Student: What surface does this nanobody cover on its target, a CBS domain-containing protein from Maricaulis?

The target: MQVKDIMTPNATTIQTGASLTRAAYLMRDANIGFIPVVDGKRLVGIITDRDIVIRAVADNRPATEKTVGDFMSDRPVCCQEDDDVNDVVRKMEKYRVRRLPVIDDNHTIVGVVALGDIAQRMSHAVSGELLSTVSRHGDLVA

The starting binder: DVQLQASGGGSVQAGGSLRLSCVASQNIFSIPVMGWYRQVPGSQRERVALIYRNWPTYAGSVEGRFTISRDNAKNSIYLQMNNLKPEDSAVYYCRADDKKDYWGQGTQVTVSS

Co-folded model of the target and the binder:
């Protein structure tokens, strides 16, 4: 089973030069807390609502003076669309993340894969009732 | 058009190391993605490592053992291969993505048990 079979394709992205206000708008409008950051179509980072909150609180800095590129996590852990799902789960465990951006051979963002999506797919393949509620609601600590 | 020349292949025992080099005929500063692929007879060419500017990514089977690097001044990319295994035996090809794909001639890597 490959990542492209379970990932969310065409995920919402944001450019490195965009404002944090724009990032917050996208997070609110799409009800998401994780956005891949791109330069054109190529992945360069990720930004999370946690990143924005922690930086704003800890640094007491106005969001209007900074771009997504200034706040993002650069060089994030990521995976390829043809990767084996079991390797991706091990990577999520190793790096303690619930989501990974997915790229192709040209470093182009092609989707986002979440631990919950993997668990739900495995639940349907093995036994639906065993795994369906644990991973769907993100029981893993961030 | 970009011409790529790969070198540094050879024979080595399992656990050994090799360093592959790929020299481009043109300045690689503006080439965003370069990488290494490998192929065993009868199989499709598979991705080993890519580098987007200076950000590397690796196939799961080689992560932790192989390191791709890029030297724009020498118009080159490299693949340092450590802790080699017999399953790493293949012809290794370098690639550049500059509006289209350019491929080097392969260099044979043979790892004996």
């Amino acid at each position: 089973m490959q990542v492209k079979d379970i990932m969310t394709p065409n995920a919402t992205t944001i450019q490195t030069g965009a404002s944090l206000t724009r990032a917050a708008y996208l997070m609110r409008d799409a009800n998401i807390g994780f956005i891949p950051v791109v330069d054109g179509k190529r992945l360069v980072g990720i930004i999370t609502d946690r990143d924005i909150v922690i930086r704003a609180v800890a640094d007491n800095r106005p969001a209007t003076e900074k771009t997504v590129g200034d706040f993002m996590s650069d060089r994030p852990v990521c995976c390829q669309e043809d990767d084996d799902v079991n390797d991706v789960v091990r990577k999520m465990e190793k790096y303690r993340v619930r989501r990974l951006p997915v790229i192709d051979d040209n470093h182009t963002i092609v989707g986002v894969v979440a631990l919950g999506d993997i668990a739900q797919r495995m639940s349907h393949a093995v036994s639906g009732e065993l795994l369906s509620t644990v991973s769907r609601h993100g029981d893993l600590v961030a | 058009d970009v011409q790529l020349q790969a070198s540094g292949g050879g024979s080595v025992q399992a656990g050994g190391s090799l360093r592959l080099s790929c020299v481009a005929s043109q300045n690689i500063f503006s080439i965003p993605v370069m990488g290494w692929y490998r192929q065993v007879p009868g199989s499709q060419r598979e991705r080993v490592a890519l580098i987007y500017r200076n950000w590397p990514t690796y196939a799961g089977s080689v992560e932790g053992r192989f390191t791709i690097s890029r030297d724009n001044a020498k118009n080159s990319i490299y693949l340092q291969m450590n802790n080699l295994k017999p399953e790493d035996s293949a012809v290794y090809y370098c690639r550049a993505d500059d509006k289209k794909d350019y491929w080097g001639q392969g260099t044979q890597v043979t790892v004996s048990s």

Tutor: A patch made mostly of strands and loops, mixing hydrophobic and charged residues. All structures and outcomes here are computed predictions, untested by experiment. Numbering runs sequentially along each chain, without an antibody scheme.

Student: Round one is L50S/Y52Q/T57W, in CDR2. L50 rests on target D105, Y52 on target R42 and H107, and T57 grazes target C78, Q80 and I103.

Tutor: It ranks far worse than the template, our running best, and has no reliable pose. Lost packing or added bulk could be responsible.

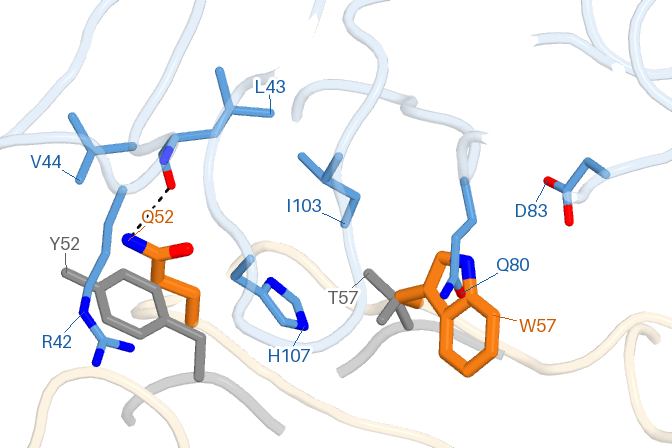
Y52Q and T57W near target R42, Q80 and H107, with old side chains gray, new ones orange and target residues blue. Dashes in these pictures mark polar contacts in a single prediction; the text follows the consensus of the predictions, so the two can differ.

Student: And P32A/Y52N/D97S? P32 and Y52 touch target R42, Y52 also meets target H107, and D97 brushes target N106.

Tutor: Far worse again, with no dependable placement. Both rounds remove the ring at 52, suggesting it matters, though neither isolates it.

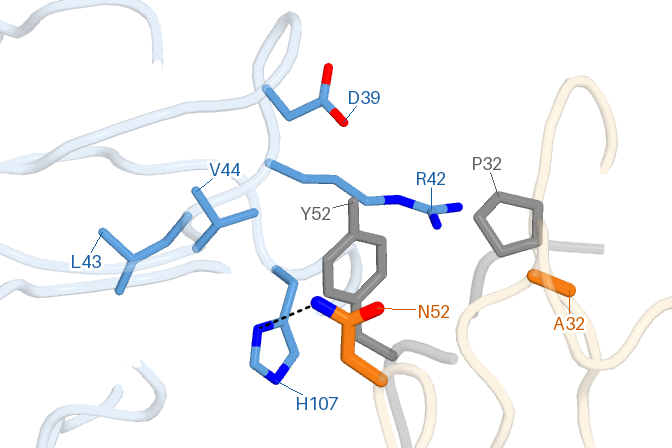
Y52N and P32A near target R42 and H107.

Student: What about I31R/Y52W/D101T? Only Y52 has steady partners, target R42 and H107.

Tutor: This ranks better and becomes the template. W52 keeps both partners and adds target V44, R31 makes a backbone hydrogen bond with target R42, and T101 stays free. The larger ring plausibly covers more hydrophobic surface, but credit is shared.

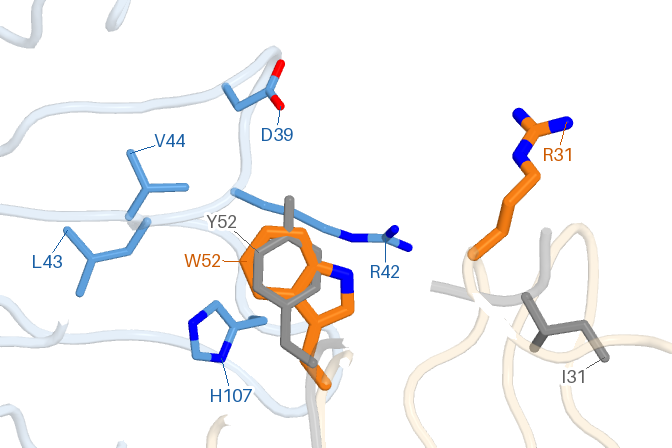
Y52W and I31R near target R42, V44 and H107.

Student: Next is V33T/W52Y/D97S. V33 and D97 contact target N106, while W52 covers target R42, V44 and H107.

Tutor: The ranking is about level, so the template stays. Y52 loses target V44, while T33 and S97 hydrogen-bond to target N106. Gains may offset losses.

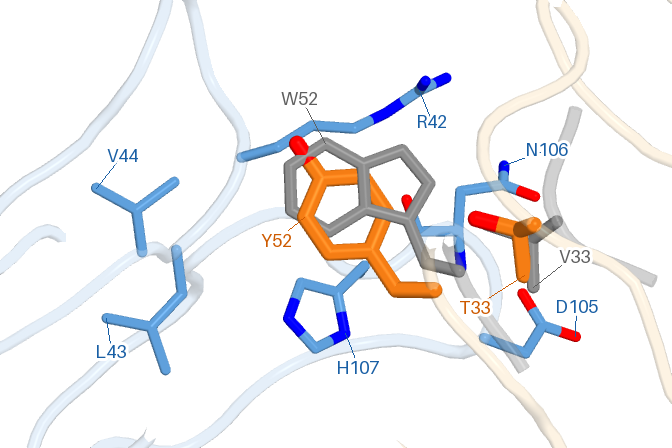
W52Y and V33T near target V44 and N106.

Student: V33N/W55I/R95H? V33 touches target N106, W55 spans target L43, V44, R75, P76, C78 and H107, and R95 hydrogen-bonds to target D105 and N106.

Tutor: That ranks far worse, without a trustworthy pose. Isoleucine probably cannot fill tryptophan's space, nor histidine match arginine's reach.

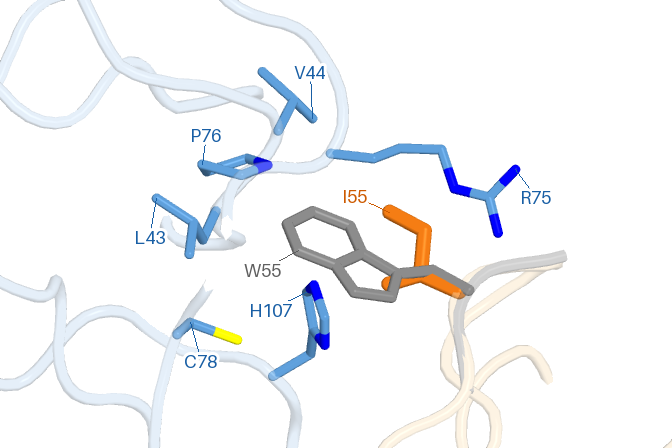
W55I overlaid on the template's pose, near target L43, P76 and H107.

Student: P56V alone? The proline just grazes target R75.

Tutor: It ranks about the same and is dropped. Valine finds no steady partner, consistent with a peripheral position.

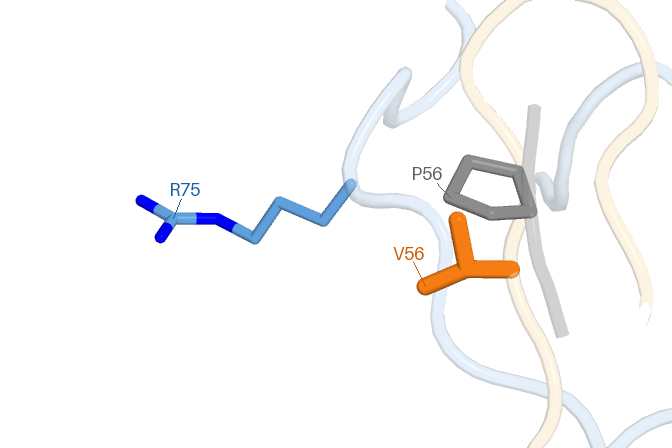
P56V near target R75.

Student: How does V33H/W52I/W55I fare? V33 meets target N106, and both tryptophans lie around target V44 and H107.

Tutor: Far worse, and its placement is uncertain. Isoleucine is hydrophobic too, so broad, flat rings may be what counts, although H33 could also interfere.

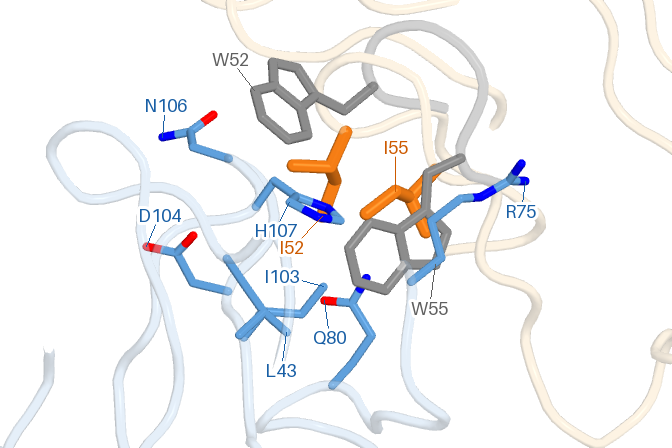
W55I and W52I overlaid on the template's pose, near target L43 and H107.

Student: K99S changes a CDR3 residue without a steady partner.

Tutor: The ranking is essentially unchanged, and the template keeps K99. Serine makes no lasting contact either.

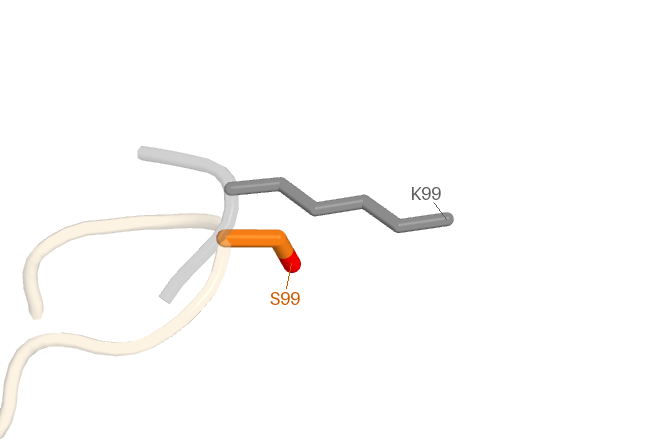
K99S, with no target residue close enough to draw.

Student: And R95D? That CDR3 arginine hydrogen-bonds to target N106 and the backbone of target D105.

Tutor: This single substitution ranks far worse. No reliable pose emerges. Aspartate is short, cannot donate those bonds, and probably repels target D105.

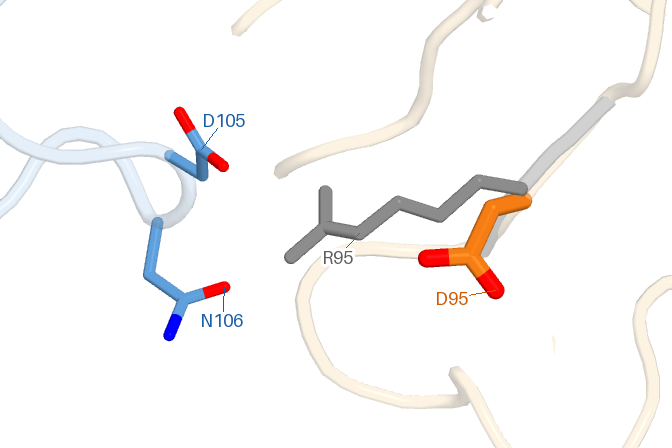
R95D overlaid on the template's pose, near target D105 and N106.

Student: Then P32A/D97K/K99S. Only D97 has a steady partner now, target N106.

Tutor: It ranks better, and all three carry forward. K97 forms a salt bridge with target D105 and lies against N106, A32 grazes target R42, and S99 stays free. Binder D98 gains a backbone hydrogen bond to target N106, though some other bonds disappear. Swapping negative for positive beside an aspartate is the likeliest benefit, but it isn't isolated.

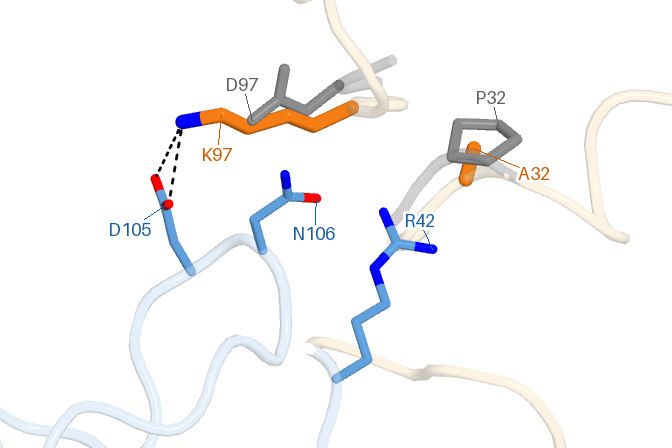
D97K and P32A near target R42, D105 and N106.

Student: What of L50W? The leucine sits against target D105.

Tutor: It ranks far worse. Tryptophan touches more, reaching target Q80, I103, D104 and D105, but binder T57 loses its hydrogen bond to Q80, and binder R47 its salt bridge to target D83. The bulk seems to disrupt neighboring polar contacts.

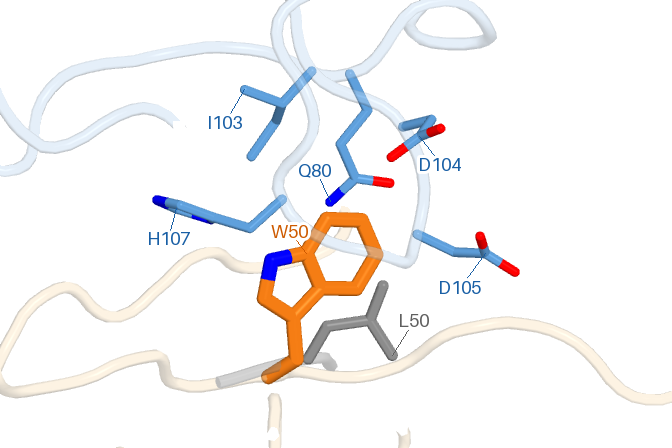
L50W near target Q80, I103 and D105.

Student: P56V comes up on this template, where the proline has no steady contact.

Tutor: Here it ranks better and joins the template. Valine has no steady partner either, so the contacts don't explain it. A substitution's effect can evidently depend on its background.

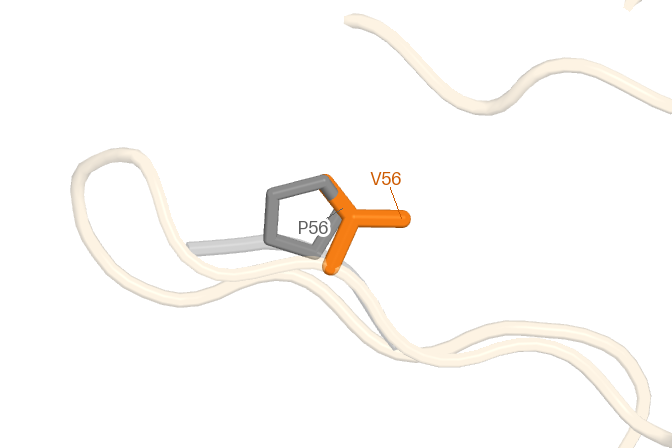
P56V, with no target residue near enough to show.

Student: W52Y/K97A/S99K? W52 covers target R42, V44 and H107, K97 contacts target D105 and N106, and S99 is free.

Tutor: That one ranks worse. Y52 gives up target V44, A97 has only a backbone hydrogen bond with target R42, and K99 remains free. Binder positions 95 and 97 both lose salt bridges to target D105, and one regained by binder R47 apparently doesn't compensate.

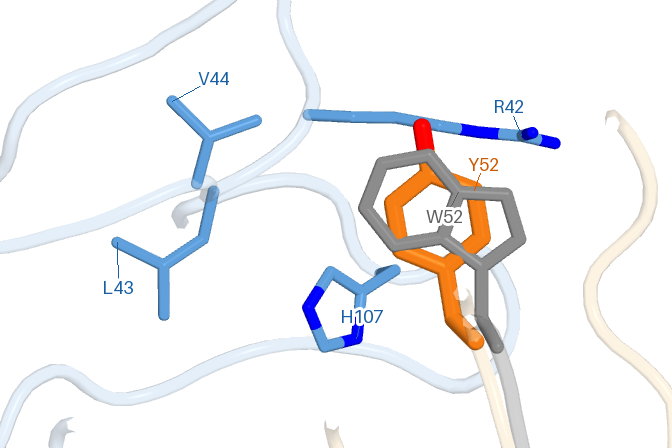
W52Y near target R42, V44 and H107.

Student: And T57I? The threonine touches and hydrogen-bonds to target Q80.

Tutor: Far worse than the template. Isoleucine nestles against target C78, Q80 and I103 but has no hydroxyl, which suggests the hydrogen bond outweighs extra packing.

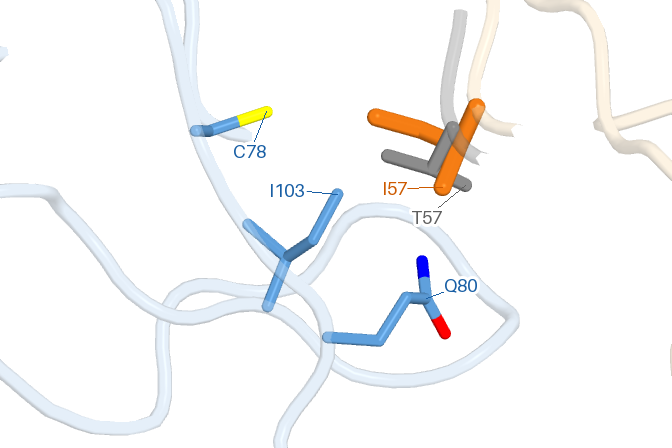
T57I near target C78, Q80 and I103.

Student: L50K/N54I/K97Q? L50 touches target D105, N54 brushes target P76, and K97 contacts target D105 and N106.

Tutor: This also ranks far worse. K50 gains a salt bridge to target D105 and hydrogen bonds nearby, while I54 only skims the surface. Q97 loses its salt bridge, and binder R95 its bond to D105's backbone. Perhaps K50 competes with R95, but the causes can't be separated.

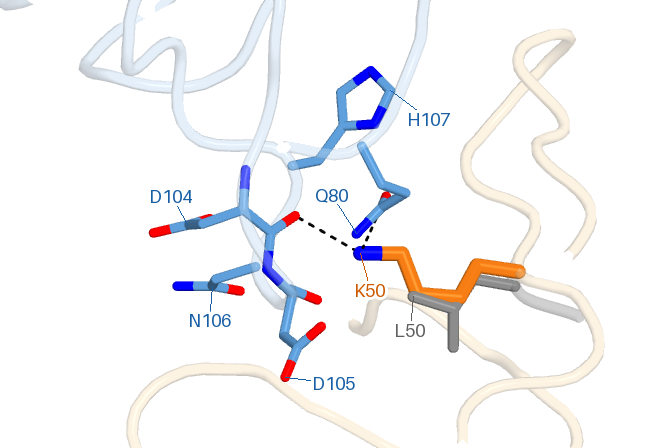
L50K near target Q80, D104 and D105.

Student: How about V33T/W52Y/D98Y? V33 and D98 contact target N106, and W52 covers target R42, V44 and H107.

Tutor: It ranks worse. T33 adds hydrogen bonds to target N106 and Y98 leans on target R42, but Y52 again loses target V44. That loss may contribute, though round four tolerates it, so Y98 is also suspect.

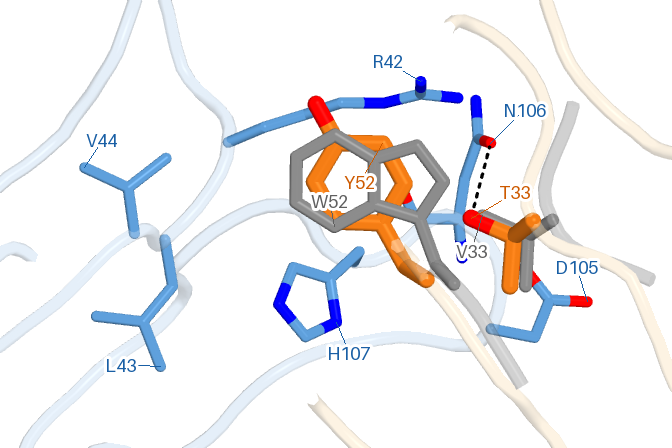
V33T and W52Y near target R42, V44 and N106.

Student: W52Q/W55L/K97S? The tryptophans cover the patch around target V44 and H107, and K97 pairs with target D105.

Tutor: The result ranks far worse. Q52 retains only target R42, L55 loses target V44, G45 and V77, and S97 hydrogen-bonds to target N106 but forms no salt bridge. Reduced packing and lost charge pairing probably both cost.

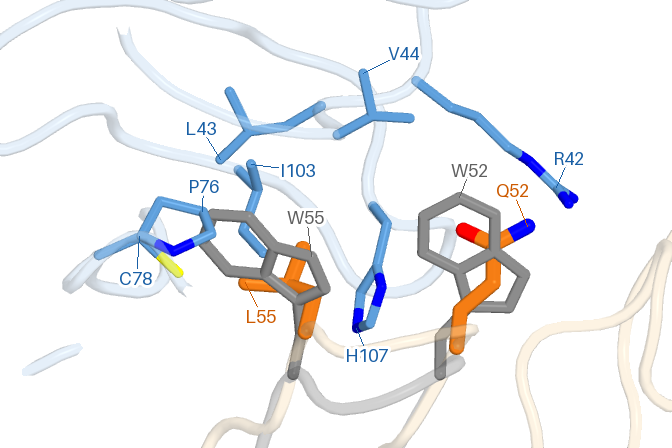
W55L and W52Q near target R42, V44, P76 and H107.

Student: Which design is best overall?

Tutor: The template from round twelve, carrying I31R/P32A/Y52W/P56V/D97K/K99S/D101T. It ranks far better than the start, with a confidently predicted interface.

Its sequence: DVQLQASGGGSVQAGGSLRLSCVASQNIFSRAVMGWYRQVPGSQRERVALIWRNWVTYAGSVEGRFTISRDNAKNSIYLQMNNLKPEDSAVYYCRAKDSKTYWGQGTQVTVSS

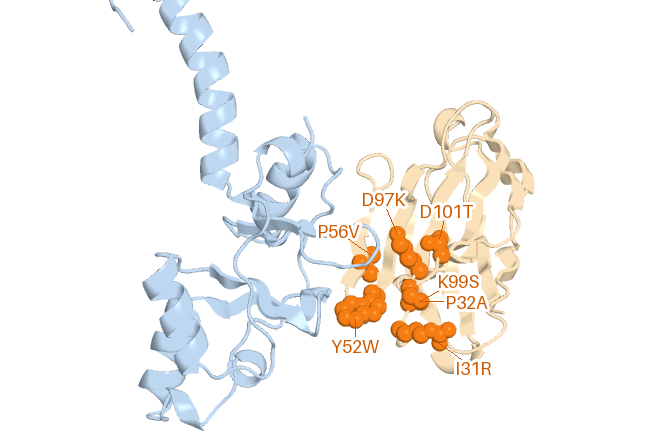
The whole final complex, with the target pale blue, the binder pale orange and side chains that differ from the start as orange spheres.

Student: So what does this target want from a binder?

Tutor: The predictions favor broad aromatics at binder positions 52 and 55, over the patch around target V44 and H107. The best design has tryptophan at both, though tyrosine at 52 can be tolerated. They also favor positive side chains facing the acidic loops: binder R95 and K97 at target D105, and framework R47 at target D82 and D83. Between these regions, they prefer a modest leucine at binder 50 and a threonine at 57 that hydrogen-bonds to target Q80.

They disfavor an acid at binder 95, tryptophan at 50, isoleucine at 57, and combinations that strip the rings from 52 or 55. Extra contacts appear to be a poor trade when they displace well-placed polar ones.